# Design review: a nanobody against a cyanobacterial phosphopantetheinyl transferase

The target is a 4'-phosphopantetheinyl transferase superfamily protein from Cyanobacteriota, possibly a single domain of it. The site combines a largely hydrophobic helical surface, bordered by charged side chains, with an adjacent loop. All structures and binding effects here are computed, and none has been tested experimentally.

Target sequence: MLQFESKIAVKGIGIDITSIERISRLIERYDRQTLALLFAEKEINFCQLTSNPQQAYALCFAAKEAVAKALGTGLAEMDWNEIEVQIMPEKLTINLSGQATTQAEKRGIKNWLVTWFSWDNHVLVHVVAI

Starting nanobody: QVQLVESGGRLVQTGGSLRLSCAASGDTSSIYVNGWFRQAPGKEREFVAAIYSIVDRTYYADSVAGRFTISRDNAKNTVALQMNSLKPEDTAIYYCAAARGMRGVYAMEYWGQGTQVTVSS

Predicted complex (target, then binder):
């Protein structure tokens, strides 16, 4: 009973805290074509339709940073929109493409556990690569 | 279309400091990532630092973190690399590089001709 064998190997951990106000200024400053360089098209579509677009964009931004940290590369080794965040009522789902997929495959990453919450003017995203 | 010109490379002593500059000309309207790479004799070109202007994020190779600082002057359309606490291992030709969009640093499209930095004992 006291000797359990773990079946889950953690391949990486990342955390990011992002200011909602900072992201609000970013999305006000740049047009959609420029924002598509940072955010996947599906992310933009979802964020523009929510009741709180600024918070949704901030969650997407923080999740990209957290995923990149968990990969051990930062966002410097991939295009920023290759990490796509899907926001659902009770969770965030991570979809990778391009070089982001390549980096995840190198590390044997098969799934992402994502925890998030917000307070005041901030969001926090924590990811565990498995 | 985009031309990058480095300046500031020279001989400095170990422990010294040096500031490199990269001037961009041509159509720079969608250049959102700028970086510095270096190549020592007999070695492959390696990443040094990058700055992503839209999100104001910087990234550094482990070998230079805490010693080098990349910065951008949007008014002058220049990118700088401040190099402190220089070591003989930092001796290399330093290249500035750029790409359109929010590309990873290994997808750079435009490259300068390089400037030589030599760090002596």
């Amino acid at each position: 009973m006291l000797q359990f064998e773990s079946k889950i190997a953690v391949k990486g951990i990342g955390i990011d805290i992002t200011s909602i106000e900072r992201i609000s200024r970013l999305i006000e400053r740049y047009d959609r074509q420029t924002l598509a360089l940072l955010f996947a098209e599906k992310e933009i579509n979802f964020c523009q339709l929510t009741s709180n677009p600024q918070q949704a964009y901030a969650l997407c931004f923080a999740a990209k940073e957290a995923v990149a940290k968990a990969l051990g590369t930062g966002l410097a080794e991939m295009d920023w929109n290759e990490i796509e965040v899907q926001i659902m009522p009770e969770k965030l789902t991570i979809n990778l493409s391009g070089q982001a997929t390549t980096q995840a495959e190198k590390r044997g990453i098969k799934n992402w556990l994502v925890t998030w919450f917000s307070w005041d003017n901030h969001v926090l995203v924590h990811v565990v690569a498995i | 279309q985009v031309q990058l010109v480095e300046s500031g490379g020279r001989l400095v002593q170990t422990g010294g400091s040096l500031r490199l500059s990269c001037a961009a000309s041509g159509d720079t309207s969608s250049i959102y990532v700028n970086g510095w790479f270096r190549q020592a004799p007999g070695k492959e070109r390696e990443f040094v630092a990058a700055i992503y202007s839209i999100v104001d994020r910087t990234y550094y190779a482990d070998s230079v973190a805490g010693r080098f600082t990349i910065s951008r002057d949007n008014a002058k359309n220049t990118v700088a690399l401040q190099m402190n606490s220089l070591k003989p291992e930092d001796t290399a030709i330093y290249y500035c590089a750029a790409a359109r969009g929010m590309r990873g640093v290994y997808a750079m499209e435009y490259w300068g001709q390089g400037t030589q930095v030599t760090v002596s004992s």

Numbering is sequential along each chain rather than by an antibody scheme. Each round mutates the best nanobody so far, called the parent sequence. Contact partners are target residues, and unmutated nanobody residues are marked as such.

## Round 1: Position 54

Isoleucine 54, in CDR2, touches the target's Tyr30 and is changed to tyrosine. The mutation is predicted to impair binding greatly and is dropped. No reliable binding arrangement emerges, so crowding by the larger ring is only a possible explanation.

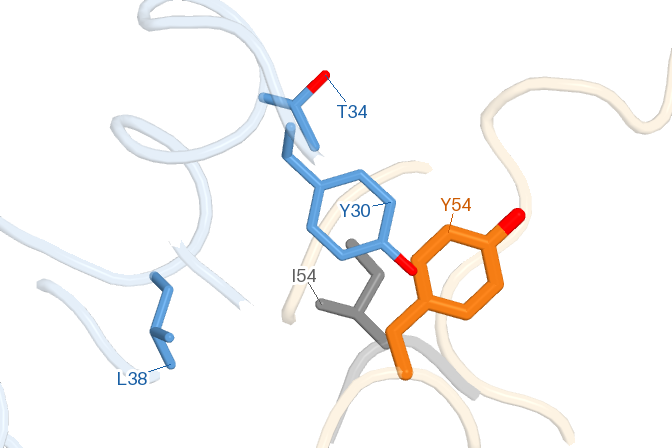
Isoleucine 54 to tyrosine near Tyr30, Thr34 and Leu38, with the old side chain gray, the new one orange and target residues blue. These views use one predicted model apiece and draw its polar contacts as dashes; the text follows the consensus of the predictions, so the two can differ.

## Round 2: Position 54

The next mutation is isoleucine 54 to leucine, again beside Tyr30. Predicted binding is essentially unchanged, and the parent sequence stays. Leu54 touches Tyr30, Thr34 and Leu38, suggesting that either branched aliphatic side chain suits this patch.

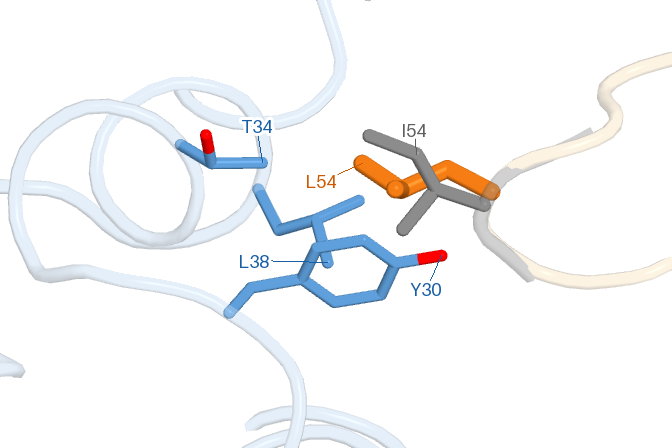
Isoleucine 54 to leucine, with target Tyr30, Thr34 and Leu38.

## Round 3: Positions 55 and 104

Valine 55 to threonine accompanies glycine 104 to serine. Val55 touches Leu38, Phe61 and Trp80, and its backbone hydrogen-bonds to Arg22. Gly104, in CDR3, makes backbone hydrogen bonds with Met78 and Asp79.

The pair is predicted to improve binding, and both mutations enter the parent sequence. Each residue keeps its predecessor's contacts, while Ser104 adds a hydrogen bond to the Ala76 backbone and rests against Glu77 and Met78. A better grip on the loop is plausible, but neither mutation can be credited alone.

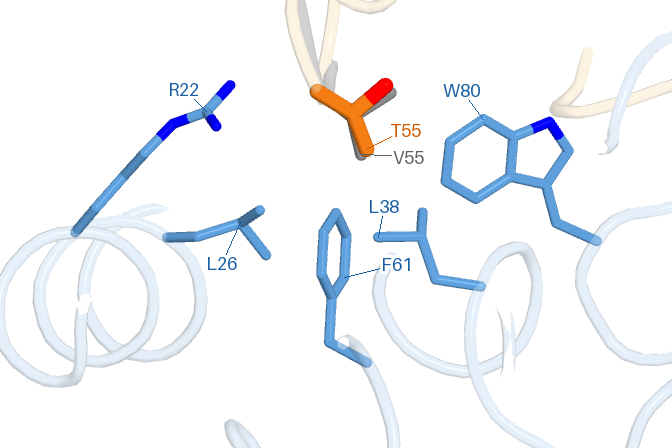
Valine 55 to threonine, with target Arg22, Leu38, Phe61 and Trp80.

## Round 4: Position 54

Isoleucine 54, now contacting Leu26, Tyr30 and Leu38, becomes proline. Binding is predicted to suffer, so isoleucine remains. Pro54 reaches only Tyr30, and probably covers too little of the hydrophobic patch or constrains CDR2.

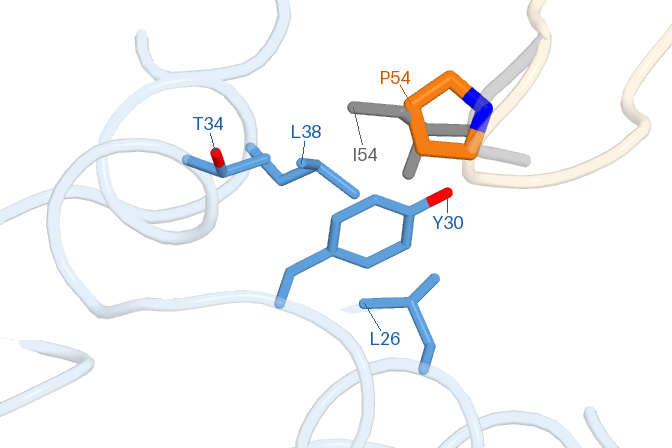
Isoleucine 54 to proline, with target Leu26, Tyr30 and Leu38.

## Round 5: Position 57

Arginine 57 to glutamate reverses a CDR2 charge. Arg57 touches Trp80 and forms a salt bridge with Glu65, but lies near the positive Arg22.

This is predicted to improve binding and is carried forward. Glu57 keeps the Trp80 contact and bridges to Arg22, while sitting near the negative Glu65. Either charge meets both attraction and repulsion, so the contacts alone do not explain the preference.

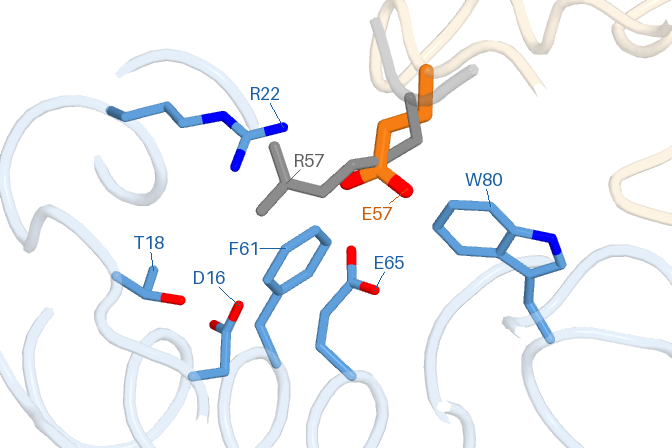
Arginine 57 to glutamate, with target Arg22, Glu65 and Trp80.

## Round 6: Positions 102 and 104

Methionine 102 to phenylalanine is paired with serine 104 to asparagine, both in CDR3. Met102 touches Leu37, Leu38 and Trp80, sharing a backbone hydrogen bond with the last. Ser104 bonds to Ala76, Met78 and Asp79.

Together they are predicted to impair binding severely, and neither is kept. Phe102 retains the hydrophobic contacts, but the hydrogen bonds to Trp80, Ala76 and Met78 disappear. Either larger side chain may push CDR3 away from the target's backbone.

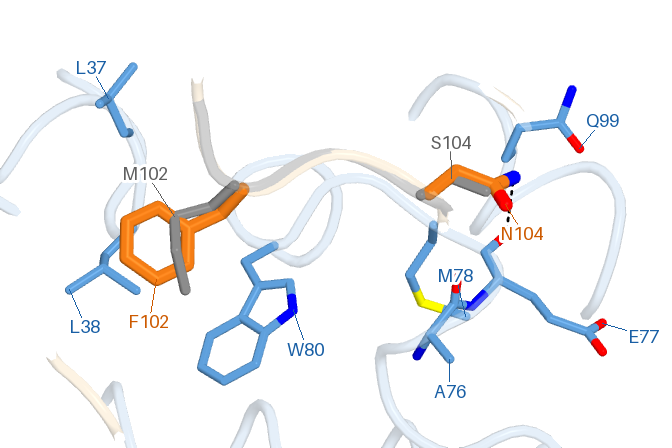
Methionine 102 to phenylalanine and serine 104 to asparagine, with target Leu37, Leu38, Ala76, Met78 and Trp80.

## Round 7: Positions 57 and 104

Glutamate 57 to lysine replaces Arg22's salt-bridge partner, and serine 104 to glycine removes the side chain lying along Ala76 to Met78. The combination is predicted to impair binding, leaving the parent sequence unchanged. Lys57 bridges to Glu65 and touches Phe61 and Trp80, while Gly104 keeps only its backbone bonds. Either the charge reversal or the lost loop contacts could be responsible.

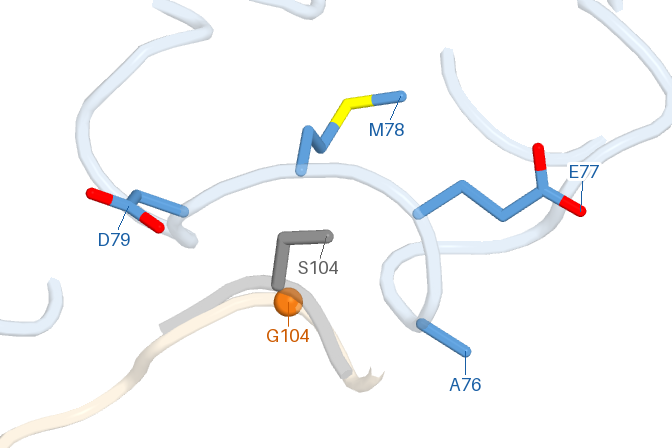
Serine 104 to glycine, with target Ala76, Glu77, Met78 and Asp79.

## Round 8: Position 32

In CDR1, tyrosine 32 lies against Thr34 and Leu37 and is changed to leucine. Weaker binding is predicted, and tyrosine stays. Leu32 touches Leu38 instead, and the nanobody shifts, its Tyr52 leaving Ala76 and Trp80. The ring may help set the docking orientation.

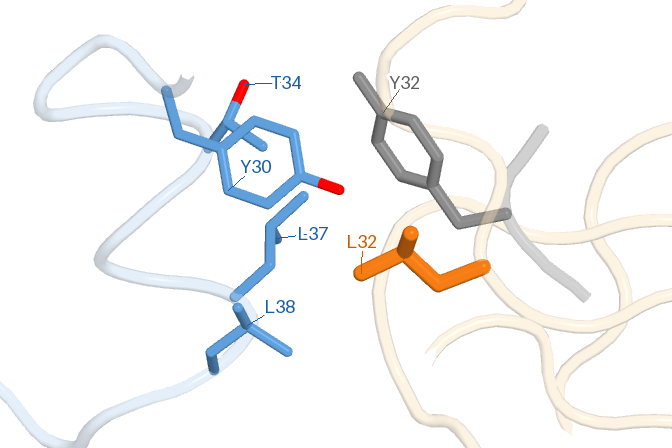
Tyrosine 32 to leucine, with target Thr34, Leu37 and Leu38.

## Round 9: Positions 55 and 57

Threonine 55 to tryptophan comes with glutamate 57 to arginine. Thr55 touches Phe61 and Trp80 and hydrogen-bonds to Arg22 through its backbone, while Glu57 bridges to Arg22.

The pair is predicted to improve binding and becomes the parent sequence. Trp55 gives up the hydrogen bond but spans Arg22, Ile23, Leu26, Phe61 and Trp80, and Arg57 again bridges to Glu65. This design differs from the weaker-predicted round 3 design only at position 55, which isolates tryptophan's benefit. Its broad ring probably fills the hydrophobic pocket more completely.

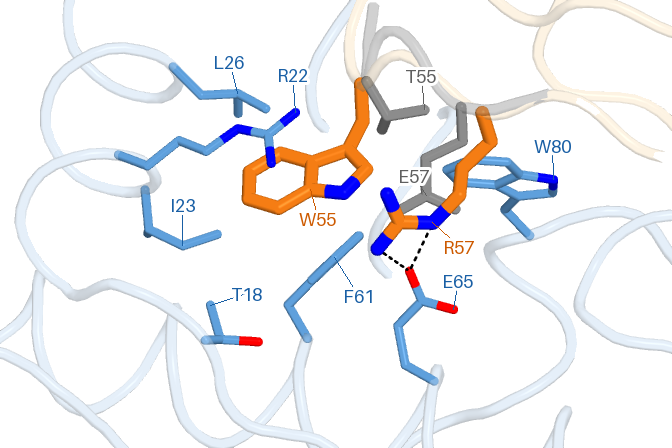
Threonine 55 to tryptophan and glutamate 57 to arginine, with target Arg22, Ile23, Leu26, Phe61, Glu65 and Trp80.

## Round 10: Position 55

Tryptophan 55 to glutamine changes the residue lying between Arg22, Ile23, Leu26, Phe61 and Trp80. A large loss of binding is predicted, so tryptophan is retained. Gln55 recovers the backbone bond to Arg22 but reaches neither Ile23 nor Leu26. A slimmer, polar side chain seems a poor substitute in this pocket.

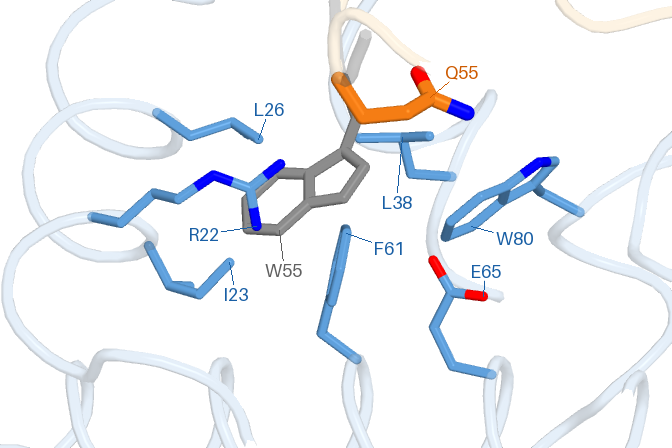
Tryptophan 55 to glutamine, with target Arg22, Ile23, Leu26, Phe61 and Trp80.

## Round 11: Positions 55 and 56

Tryptophan 55 to valine, in the same pocket, joins aspartate 56 to glutamate, where the old residue only grazes Arg22. The mutations are predicted to impair binding markedly and are discarded. Val55 touches Leu38, Phe61 and Trp80 but misses Ile23 and Leu26, and Glu56 finds no stable partner. An underfilled pocket is a likely cause, though Glu56 may contribute.

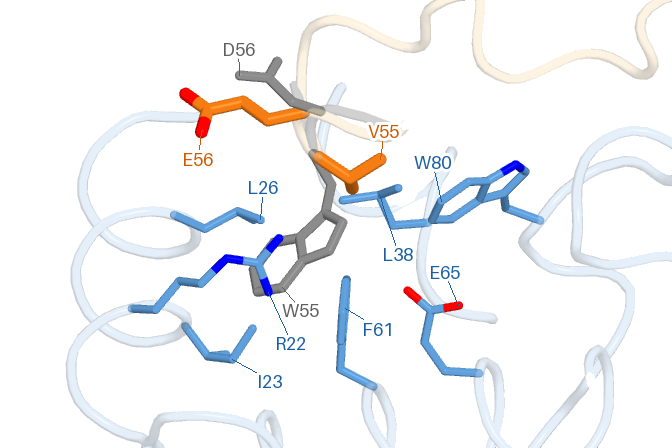
Tryptophan 55 to valine and aspartate 56 to glutamate, with target Arg22, Ile23, Leu26, Phe61 and Trp80.

## Round 12: Position 104

Serine 104, which lies against Glu77 and Met78 and makes backbone bonds with Met78 and Asp79, becomes leucine. Predicted binding falls sharply, and serine stays. The complex cannot be modeled reliably, so a clash with the loop is conjecture.

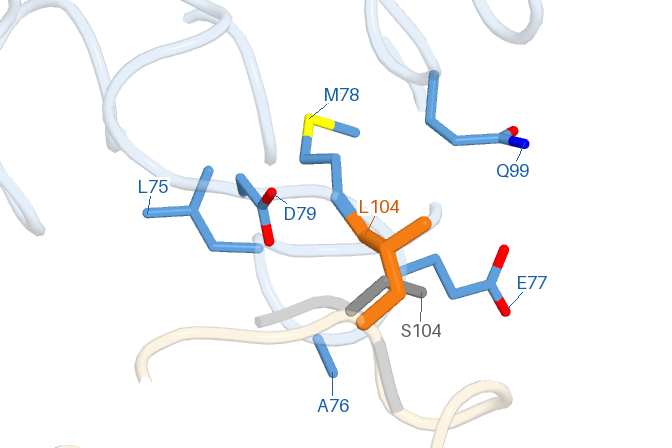
Serine 104 to leucine, with target Glu77, Met78 and Asp79.

## Round 13: Positions 104 and 106

Serine 104 to tyrosine, on the same loop, is combined with tyrosine 106 to glutamate, where the old ring touches Glu77. This is predicted to impair binding and is not adopted. Tyr104 reaches Gln99 but loses the backbone bond with Met78, while Glu106 makes no lasting contact. Bulk at 104 and repulsion between Glu106 and Glu77 could each play a part.

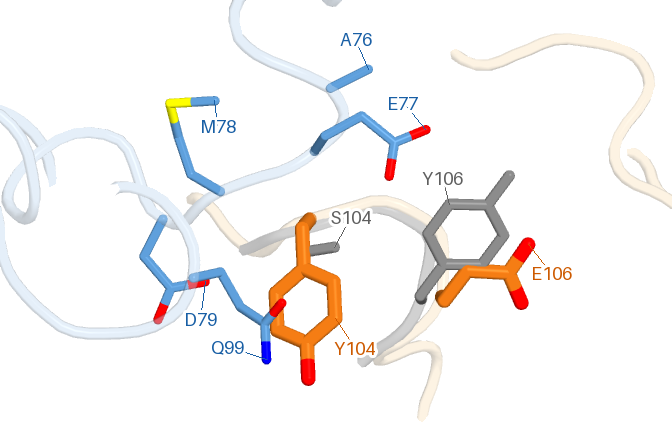
Serine 104 to tyrosine and tyrosine 106 to glutamate, with target Glu77, Met78 and Gln99.

## Round 14: Positions 55 and 102

Tryptophan 55 to isoleucine and methionine 102 to phenylalanine alter two residues that touch Trp80, the first also reaching Arg22, Ile23, Leu26 and Phe61, the second Leu37 and Leu38. Binding is predicted to be much weaker, and the parent sequence stands. Phe102 keeps methionine's contacts, whereas Ile55 touches only Phe61 and Trp80. That points toward lost pocket coverage without clearing Phe102.

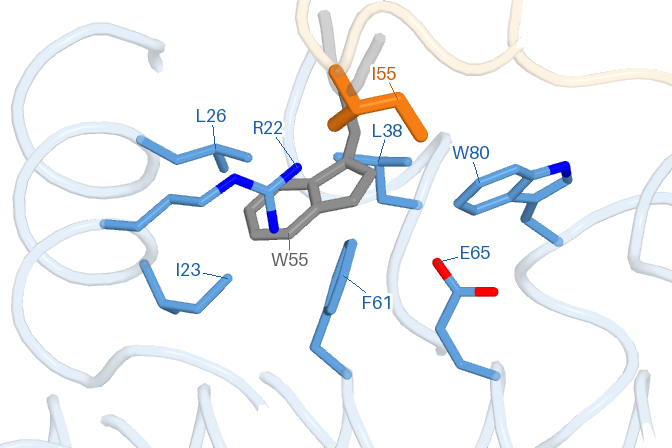
Tryptophan 55 to isoleucine, with target Arg22, Ile23, Leu26, Phe61 and Trp80.

## Round 15: Position 104

Serine 104 to lysine changes the residue bonded to Met78 and Asp79. The mutation is predicted to impair binding strongly and is set aside. Lys104 extends to Gln99 without forming a salt bridge to the acidic loop. Its backbone bond with Met78 is lost, as is that between the nanobody's Met102 and Trp80, suggesting that a long side chain disturbs the backbone pairing.

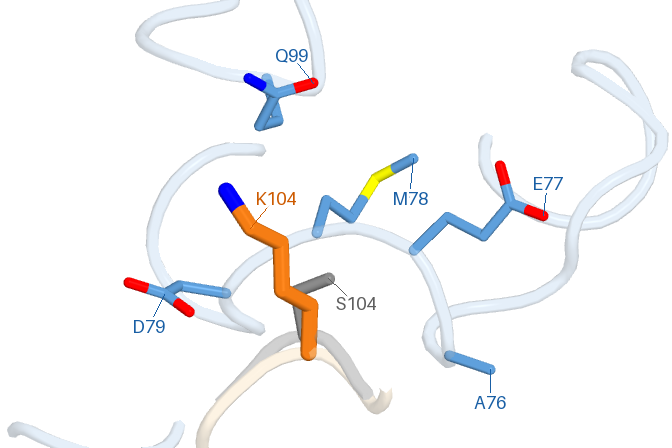
Serine 104 to lysine, with target Glu77, Met78, Asp79 and Gln99.

## Round 16: Positions 54 and 106

Isoleucine 54 to tyrosine is paired with tyrosine 106 to aspartate. Ile54 touches Leu26, Tyr30 and Leu38, and Tyr106 touches Glu77. Far weaker binding is predicted, and both mutations are dropped. No dependable docking emerges, as with Tyr54 alone in round 1, so the effect of Asp106 is unresolved.

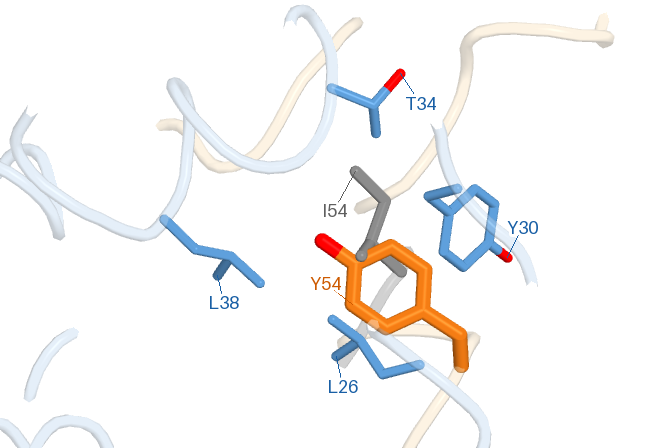
Isoleucine 54 to tyrosine, with target Leu26, Tyr30 and Leu38.

## Round 17: Position 103

Arginine 103, which forms a salt bridge with Asp79, is changed to threonine. The predicted effect on binding is negligible, and the parent sequence keeps arginine. Thr103 hydrogen-bonds to Asp79, suggesting that a neutral polar partner can serve as well.

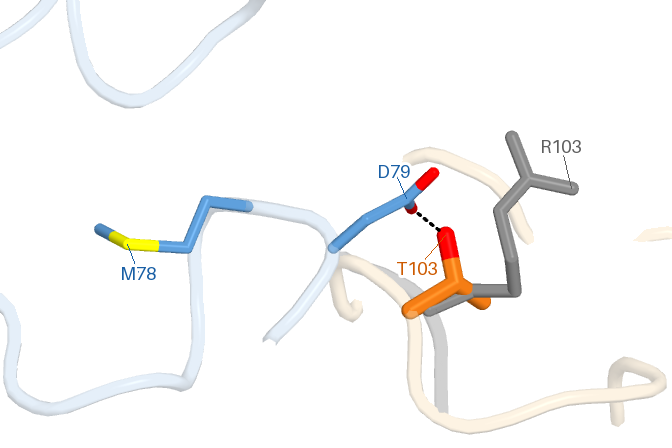
Arginine 103 to threonine, with target Met78 and Asp79.

## The final design

The best design is that of round 9, with a confidently modeled interface and much stronger predicted binding than the start. Its net mutations are valine 55 to tryptophan and glycine 104 to serine.

Final nanobody: QVQLVESGGRLVQTGGSLRLSCAASGDTSSIYVNGWFRQAPGKEREFVAAIYSIWDRTYYADSVAGRFTISRDNAKNTVALQMNSLKPEDTAIYYCAAARGMRSVYAMEYWGQGTQVTVSS

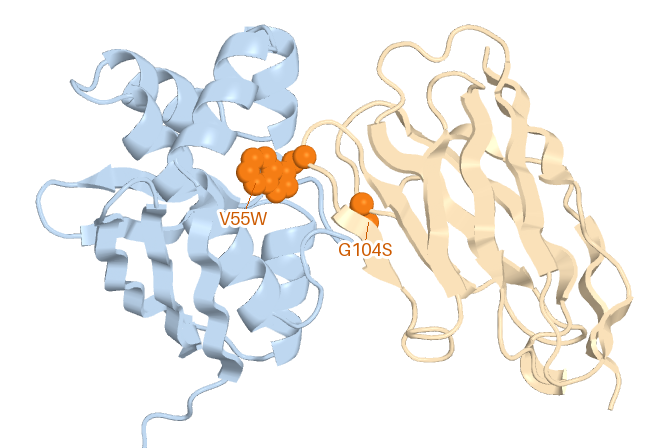
The whole final complex, with the target pale blue, the nanobody pale orange and side chains that differ from the start as orange spheres.

## What the target wants from a binder

On the helical surface, the predictions favor tryptophan at nanobody position 55, covering the target's Ile23, Leu26, Phe61 and Trp80. Beside it they favor isoleucine or leucine at 54, and tyrosine over leucine at 32. Position 57 lies between the target's Arg22 and Glu65. Glutamate is preferred to arginine there alongside Thr55, but is untested with Trp55.

Along the target's loop, the modeled interface relies on backbone hydrogen bonds from the nanobody's Met102, Ser104 and Val105, and the predictions favor a small serine at 104. Position 103 accepts arginine or threonine. The nanobody's Tyr52 and Tyr59 also make contact but are never varied.

The predictions argue against tyrosine or proline at 54, smaller replacements for Trp55, and long or bulky side chains at 104. Phenylalanine at 102 and acidic residues at 106 merit caution, though they appear only in paired mutations.